# Shaping a minibinder against FhuF

How can a small helical protein cover a site where greasy and aromatic side chains lie among charged ones? Covering nonpolar surface releases water, but a buried polar group needs a new partner. This is the problem posed by our target, the siderophore-iron reductase FhuF from Pseudomonas.

Target sequence: MLDETLLDQLFRFDGAFLRSTCRLSSHVEGRGLNEFRDPQTCTDLLSLYAHYYPAAPRAALVSQWSMDLICVTLALPLAAAAQNLRCSVRDPHVALENGMPVAQVFAAGEVLPLNDPLAFAQKLLTDDMAPLVQALASAGRVAQRLLWNNVAAAIDVALDYFQMPHAPQWRERLFRERHWVDGTRNPLYGFLQLAPGPSGVPLLMRKVCCLHHQLGDVRPYCDNCPLVPGADVTQPHQA

Starting minibinder, 77 residues: MKELKTKLSKFLLHFLFNGISSDKDILKELYMAIEENEDVDPSEALKILEDYEKGKISSKELKEKISKFIEKIKKAQ

Predicted starting complex, target first:
Amino acid sequence: MLDETLLDQLFRFDGAFLRSTCRLSSHVEGRGLNEFRDPQTCTDLLSLYAHYYPAAPRAALVSQWSMDLICVTLALPLAAAAQNLRCSVRDPHVALENGMPVAQVFAAGEVLPLNDPLAFAQKLLTDDMAPLVQALASAGRVAQRLLWNNVAAAIDVALDYFQMPHAPQWRERLFRERHWVDGTRNPLYGFLQLAPGPSGVPLLMRKVCCLHHQLGDVRPYCDNCPLVPGADVTQPHQA
Amino acid sequence: MKELKTKLSKFLLHFLFNGISSDKDILKELYMAIEENEDVDPSEALKILEDYEKGKISSKELKEKISKFIEKIKKAQ
Repeated sequence: MLDETLLDQLFRFDGAFLRSTCRLSSHVEGRGLNEFRDPQTCTDLLSLYAHYYPAAPRAALVSQWSMDLICVTLALPLAAAAQNLRCSVRDPHVALENGMPVAQVFAAGEVLPLNDPLAFAQKLLTDDMAPLVQALASAGRVAQRLLWNNVAAAIDVALDYFQMPHAPQWRERLFRERHWVDGTRNPLYGFLQLAPGPSGVPLLMRKVCCLHHQLGDVRPYCDNCPLVPGADVTQPHQA
Repeated sequence: MKELKTKLSKFLLHFLFNGISSDKDILKELYMAIEENEDVDPSEALKILEDYEKGKISSKELKEKISKFIEKIKKAQ
């Protein structure tokens, strides 16, 4: 059974700072995770979230909100996978602060051995993430490719933070292969490409900008941003 | 202090997954410093983080202001 001791053990290394995204509690607060499959839920929460960034363009607001939702939904599955485990939580909820997802909350869960990591990743992306991406893209009026690039980038970061075993194989299968083993399409394909980073060390660079820099006048670009300030580079909408 | 830790945890959540290394590092350093010095008045740090949240200060300004606050914490020991 999933308990506080196991949760503390799963969130290791740099992933330890993500421990707060996962709450085992009999007092389940927030909205049920399945509610996020309804675009109206996303619309309602985005209207509250906008108060954090009152001058931000809609697409930037939606993009950052998606990173918060992705984080609270994927942190536990990926932390567990790094320890050769998969968790099955019952009726997970999302705790919210002014519309911002801050944690996944559940009263109970099961822990099982992880036998096939890549089949697990496929199921996570197709069964759990895809409906959230579809609902948010509709509600936020953004292309799904923005949100799928956010998912890919978040997974890439998490592989390092949790020190995922066989991370190169994860990256190859998740980011470089067009189809899963069963022939269905991989939604993350092509959104991260290996290129020389600023230090000369190879880095997986985004295809689609996360728009974080548009949240405020002095907000930075992400490290893996395909757009570089001061260069002769056209932003996606020719800002 | 509890308010500061909560706000700081939210920023770390954001920047861990956005991959914004420079902001992440200074905020992690602040988090460690306040864990070691829980009796510190959090008001100055809260104001700095609020300004940063609203986009009023840059990453460079954030690093400078938070570094000075951390030095105050260490000297108040």

All structures and outcomes here are computed predictions, and real binding may differ. Each round makes replacements in the parent sequence, the best binder so far, and only an improvement is carried forward.

## L13T and D23L

Would L13T with D23L strengthen the binder's grip? Yes, binding is predicted to strengthen, and both enter the parent sequence.

In binder helix 1, Leu13 rests against target Thr21 and Cys71, while the smaller Thr13 meets Leu18 and Cys71. Position 23, in helix 2, only grazes target Pro220 either way. Binder His14 and Asn18 lose hydrogen bonds to target Gln64, so the contacts offer no clear reason for the gain.

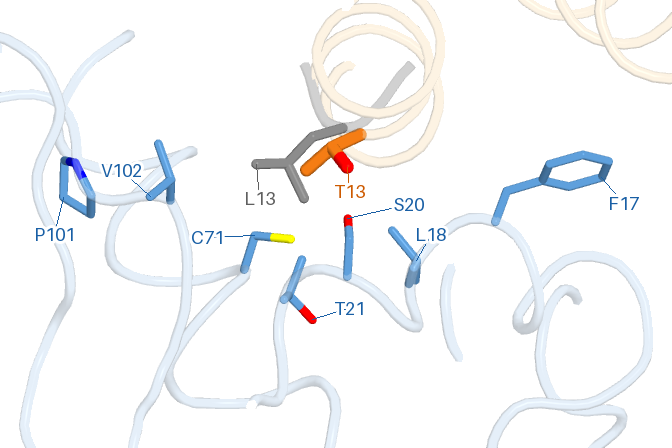
L13T near target Leu18, Thr21 and Cys71, with the old side chain gray, the new one orange and target residues blue. These views use one predicted model apiece and draw its polar contacts as dashes; the discussion ignores those that don't recur across predictions.

## K10R and H14Y

Is it true that the K10R, H14Y variant and its parent bind about equally? No, the variant is predicted to bind far worse.

Binder Lys10, in helix 1, forms a salt bridge with target Glu97, whereas arginine lies against Met100. Binder His14 hydrogen-bonds to target Asp68, whereas tyrosine bonds to Gln64 and touches His212. The new contacts may be poor compensation for leaving both acids.

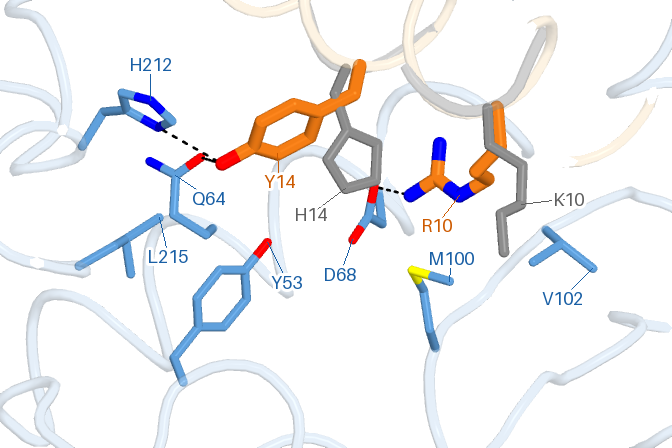
H14Y and K10R with target Gln64, Asp68, Met100 and His212.

## F15Y, L16R and Y52A

Do you think F15Y, L16R and Y52A leave the target more firmly bound? No, far less firmly in the prediction.

In the parent, Leu16 contacts target Leu18 and Tyr161, binder Tyr52 in helix 3 meets target Arg219, and binder Phe15 has no steady partner. The variant cannot be placed reliably, so a charge intruding on nonpolar surface is only a possible explanation.

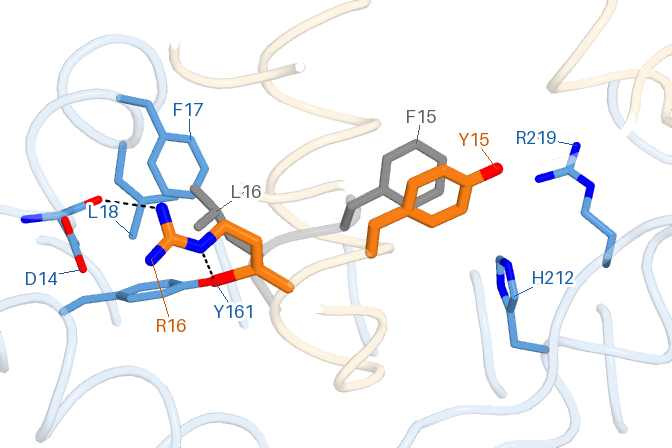
L16R and F15Y with target Phe17, Leu18 and Tyr161.

## K10H and Y52Q

Are K10H and Y52Q favorable or unfavorable for binding? Unfavorable, as modelled.

Binder His10 touches target Val102 and reaches Glu97 with a hydrogen bond in place of the salt bridge. Binder Gln52 gives up tyrosine's contact with target Arg219 and merely brushes Val218 and Pro220. Weaker charge pairing and lost aromatic surface could both contribute.

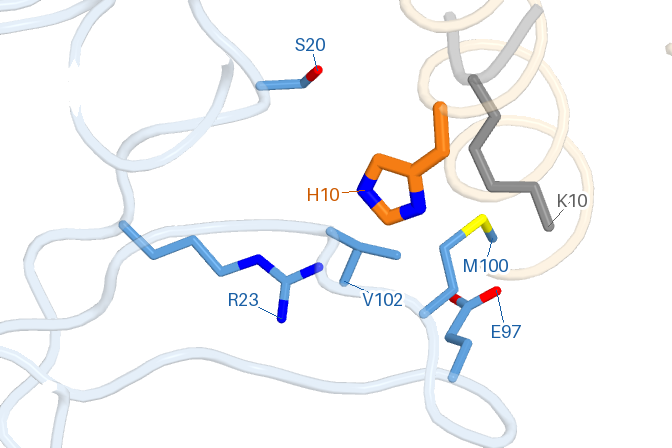
K10H with target Glu97 and Val102.

## H14M, F17K and S59F

Which way does affinity move with H14M, F17K and S59F? Downward, by prediction.

Binder Met14 loses histidine's bond to target Asp68. In helix 1, binder Phe17 nestles among target Leu18, Cys71 and Ala154; lysine keeps only Cys71 of these and pairs with Asp68. Binder position 59, in helix 4, stays against target Pro220. The new salt bridge apparently cannot repay the losses.

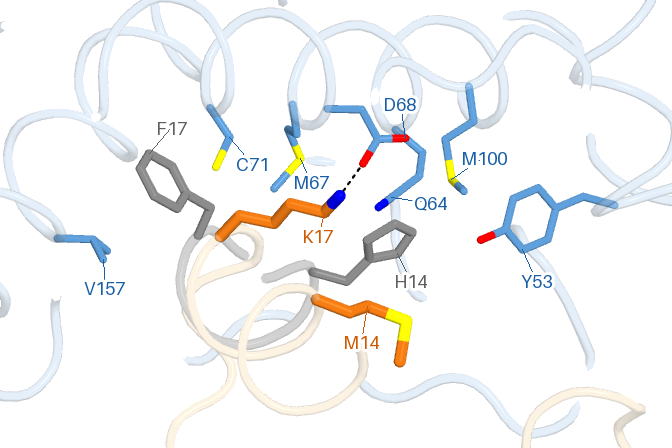
F17K and H14M with target Asp68 and Cys71.

## L12R, Y31F and S58Q

Would L12R, Y31F and S58Q tighten the grip? No, the computed grip weakens.

Binder Arg12 keeps leucine's contact with target Phe17 and adds hydrogen bonds to target Ser20 and the Val102 backbone. But binder Phe31 hardly reaches target Phe17, where tyrosine rested, and binder Gln58 leaves target Val218. The binder also shifts and loses its salt bridge to target Glu97, so blame is hard to assign.

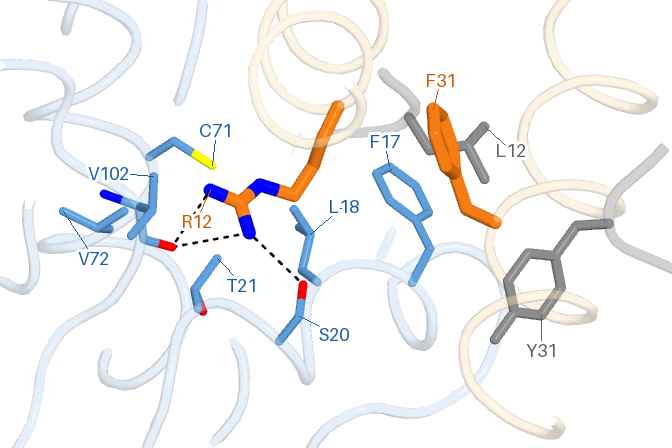
L12R and Y31F with target Phe17, Ser20 and Val102.

## T13I, S21R and S58F

Does the T13I, S21R, S58F variant bind about as well as its parent? No, it is expected to bind worse.

Binder Ile13 keeps target Leu18 but loses Cys71. In helix 2, Arg21 trades serine's side-chain bond to target Asp223 for a salt bridge with Asp156. Binder Phe58 moves from target Val218 to Thr234, Gln235 and Pro236. The binder shifts, suggesting that these contacts come at the expense of the original fit.

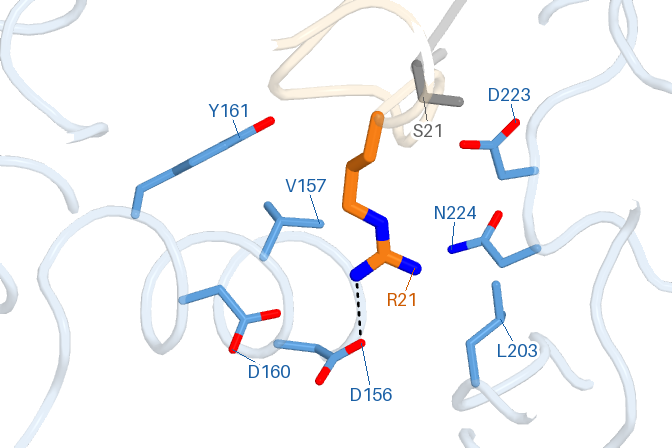
S21R with target Asp156, Val157 and Asp223.

## L16S and F17H

Might L16S and F17H hold the target more firmly? No, the predicted hold is less firm.

Binder Ser16 touches and hydrogen-bonds to target Tyr161 but lacks leucine's reach to Leu18. Binder His17 retains target Cys71 while losing Leu18 and Ala154. Both replacements are smaller and more polar, which probably leaves this greasy patch poorly covered.

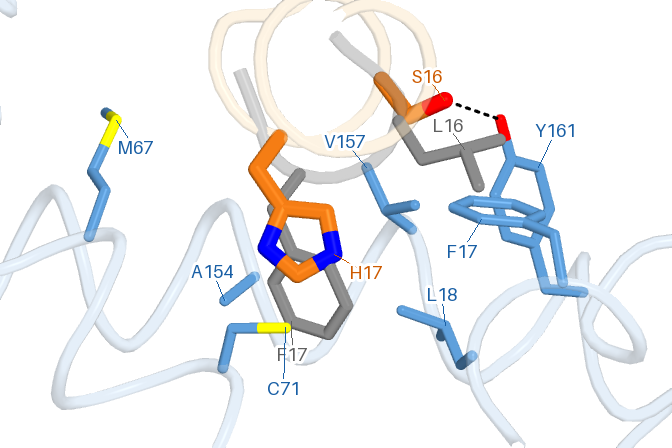
F17H and L16S with target Leu18, Cys71, Ala154 and Tyr161.

## L16I

Is L16I favorable or unfavorable? Favorable for predicted binding, and it joins the parent sequence.

Isoleucine branches nearer the backbone yet still contacts target Leu18 and Tyr161, though the backbone hydrogen bond to Tyr161 goes. Binder His14 gains target Met100, binder Phe17 gains target Val157, and binder Asn18 bonds to target Gln64 again, while positions 12 and 13 lose some packing. The helix may settle better overall.

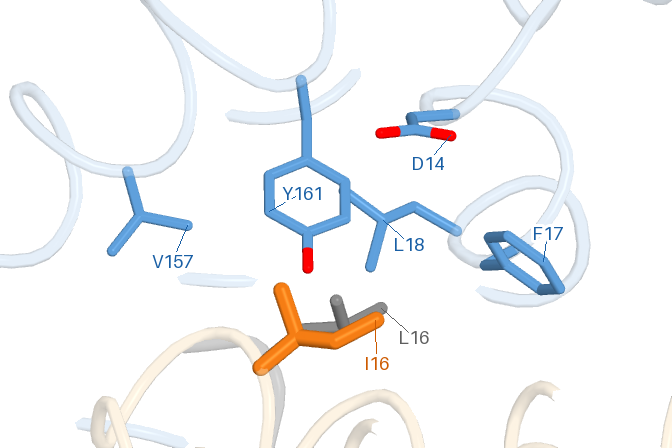
L16I with target Leu18, Val157 and Tyr161.

## I20M

Where does affinity go with I20M? Sharply downward, as computed.

Ile20, in the loop after binder helix 1, fits against target His212, Pro220 and Cys222. Methionine misses Cys222, and binder Glu53 loses its backbone hydrogen bond to target Arg219. Both side chains are nonpolar, so isoleucine's compact, branched shape seems to matter.

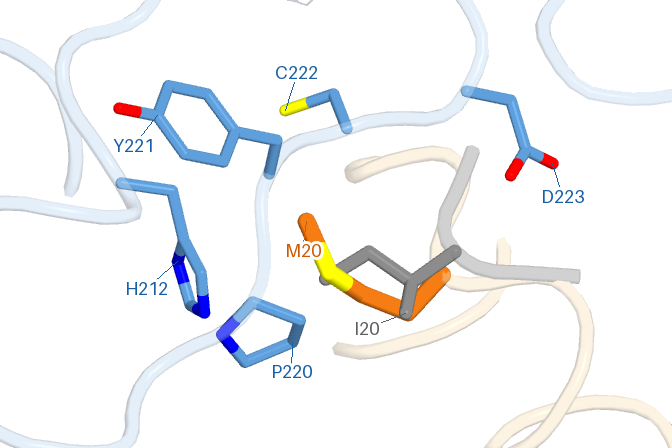
I20M with target His212, Pro220 and Cys222.

## S58K

Would S58K strengthen the grip? No, it greatly weakens the modelled grip.

This binder loop position touches target Val218 as either serine or lysine. Farther away, binder Ile16 loses target Leu18 and binder Lys28 loses its hydrogen bond to target Tyr161. The local contacts do not explain so large a drop.

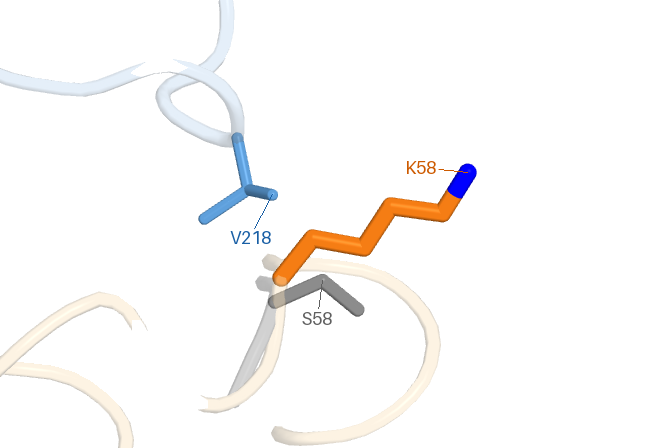
S58K with target Val218.

## I57F

True or false, the I57F variant and its parent bind about equally? False, the variant is predicted to bind far worse.

Either side chain in this binder loop only skims target Val218. Elsewhere, contacts rearrange, and binder Lys10 loses its salt bridge to target Glu97. The larger ring might disturb the binder's own packing, but that is conjecture.

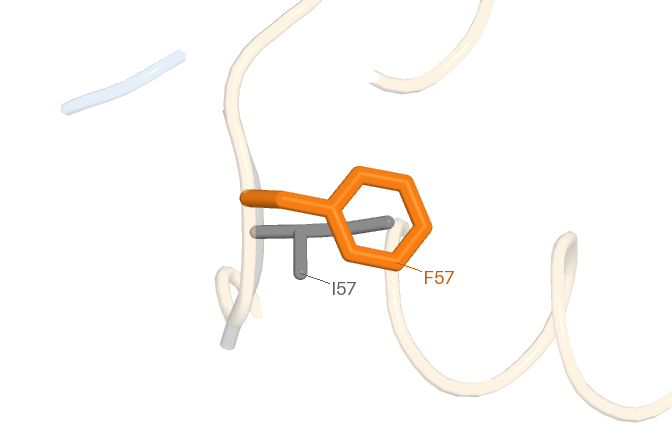
I57F, with no target residue near enough to draw.

## I16A

What would you expect of I16A, a firmer hold on the target? No, the computed hold is much looser.

Alanine touches target Phe17 and Tyr161 but no longer reaches Leu18 as isoleucine does. Neighboring binder residues gain some contacts and lose others. Made alone, this replacement suggests that position 16 needs substantial nonpolar bulk.

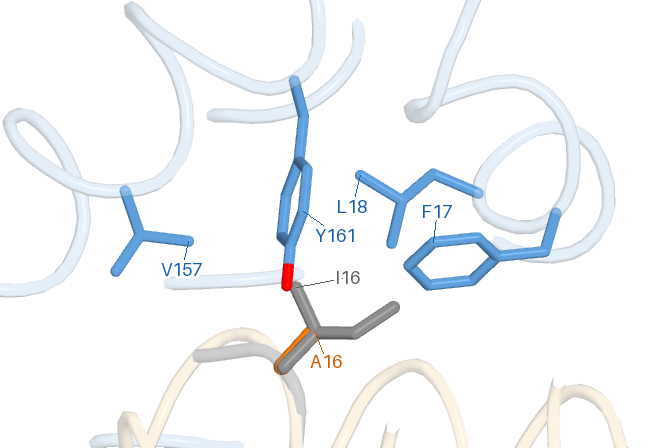
I16A with target Phe17, Leu18 and Tyr161.

## K28I

Would you call K28I favorable or unfavorable? Strongly unfavorable for predicted binding.

From binder helix 2, Lys28 lies along target Phe17 and Tyr161 and hydrogen-bonds to the latter. Isoleucine makes no lasting contact. Lysine probably suits this spot because its long carbon chain can cover aromatic rings while its tip finds a polar partner.

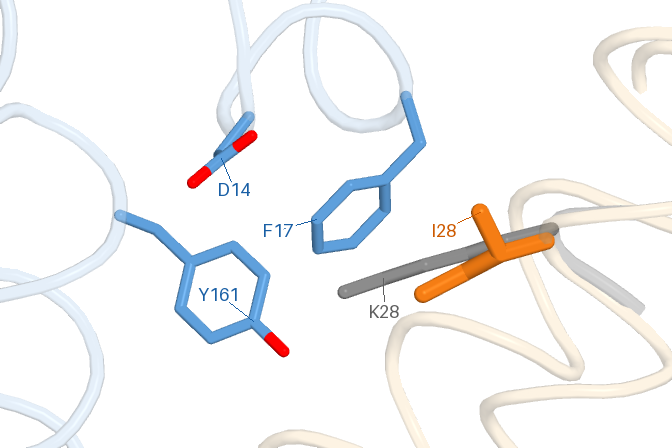
K28I with target Asp14, Phe17 and Tyr161.

## S9A, I16L and K24F

Which direction does affinity take with S9A, I16L and K24F? Upward in the prediction, and all three enter the parent sequence.

Binder Ser9 in helix 1 and Lys24 in helix 2 scarcely reach target Ser20 and Tyr161, respectively; Ala9 and Phe24 both meet target Phe17. The restored binder Leu16 leaves target Leu18 for Phe17 and Val157, keeping Tyr161. Enclosing the target's Phe17 ring plausibly helps, though no single replacement can take the credit.

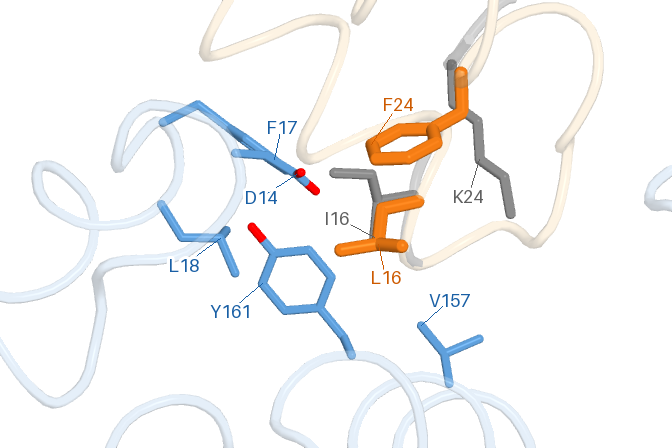
I16L and K24F with target Phe17, Val157 and Tyr161.

## L12I and I20P

Would L12I and I20P improve the grip? No, the expected grip is far weaker.

In the parent, Leu12 contacts target Phe17, and binder Ile20 contacts target His212 and Pro220. The variant has no trustworthy bound arrangement. Proline restricts the backbone and could distort the loop, but its effect cannot be separated from that of L12I.

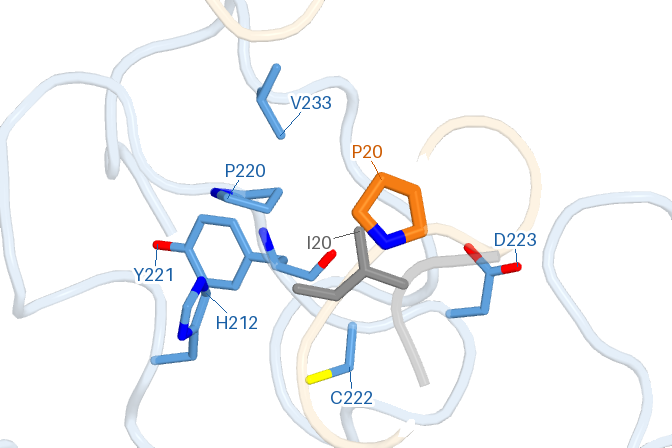
I20P with target His212, Pro220 and Asp223.

## K10S and T13I

Is it true that the K10S, T13I variant and its parent bind about equally? Yes, predicted binding is about the same, so the parent sequence stays.

Binder Ser10 loses the salt bridge to target Glu97. Binder Ile13 keeps threonine's contact with target Leu18 and adds target Phe17 and Thr21. Extra packing may offset the lost charge pair, or both effects may be small.

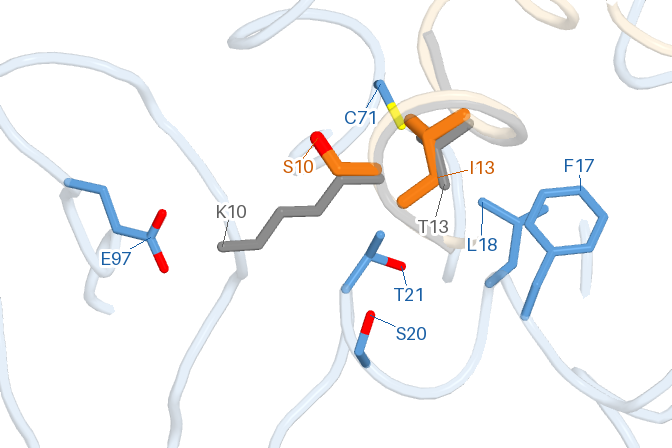
T13I and K10S with target Phe17, Leu18, Thr21 and Glu97.

## L16K and L23Q

Do you suppose L16K and L23Q leave the target more firmly bound? No, far less firmly, as modelled.

Binder Lys16 retains target Val157 and Tyr161 but loses target Phe17, while the binder's own Phe17 loses target Leu18. Binder Gln23, like leucine, only brushes target Pro220. A charge in the nonpolar patch is the likelier cause, consistent with the other polar replacements at position 16.

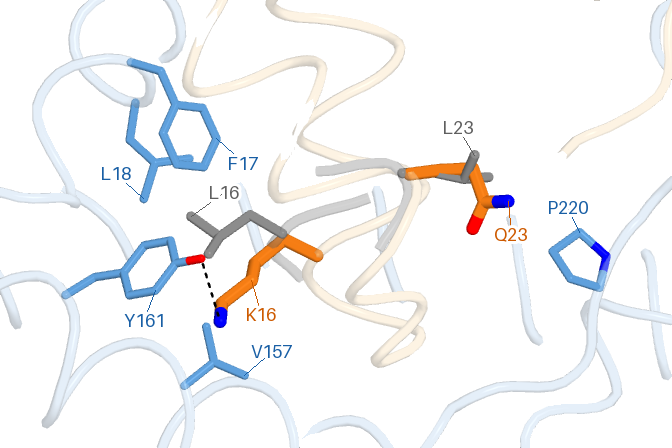
L16K and L23Q with target Phe17, Val157, Tyr161 and Pro220.

## What this target asks of a binder

The best design comes from the S9A, I16L and K24F round and is predicted to bind far better than the start, with a confidently modelled interface. Its net replacements are S9A, L13T, D23L and K24F.

Final sequence: MKELKTKLAKFLTHFLFNGISSLFDILKELYMAIEENEDVDPSEALKILEDYEKGKISSKELKEKISKFIEKIKKAQ

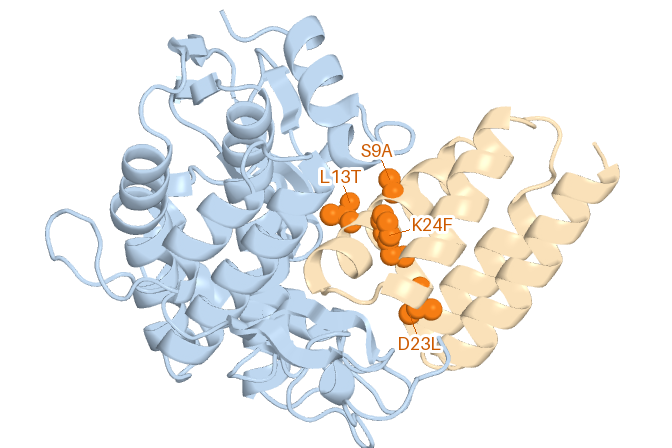
The final complex, with the target pale blue, the binder pale orange and side chains that differ from the start as orange spheres.

The predictions favor a nonpolar center. Binder Ala9, Leu12, Leu16, Phe24 and Tyr31 surround target Phe17, while binder Phe17 covers target Leu18, Cys71, Ala154 and Val157. Position 16 does best with leucine or isoleucine. In the binder's loop, branched Ile20 fits target His212 and Pro220, and the flanking Gly19 and Ser21 hydrogen-bond to target Asp223.

Around that center, they favor polar partners: binder His14 by target Gln64, and a long Lys28 reaching target Asp14. Binder Lys10 pairs with target Glu97, though serine is tolerated alongside T13I. Binder Tyr52, Glu53, Ser58 and Ser59 line the target loop from Val218 to Pro220.

They argue against alanine at binder position 16, methionine at 20, isoleucine at 28, phenylalanine at 57 and lysine at 58. Combined replacements also suggest avoiding proline at 20 and polar or charged side chains at 16 and 17.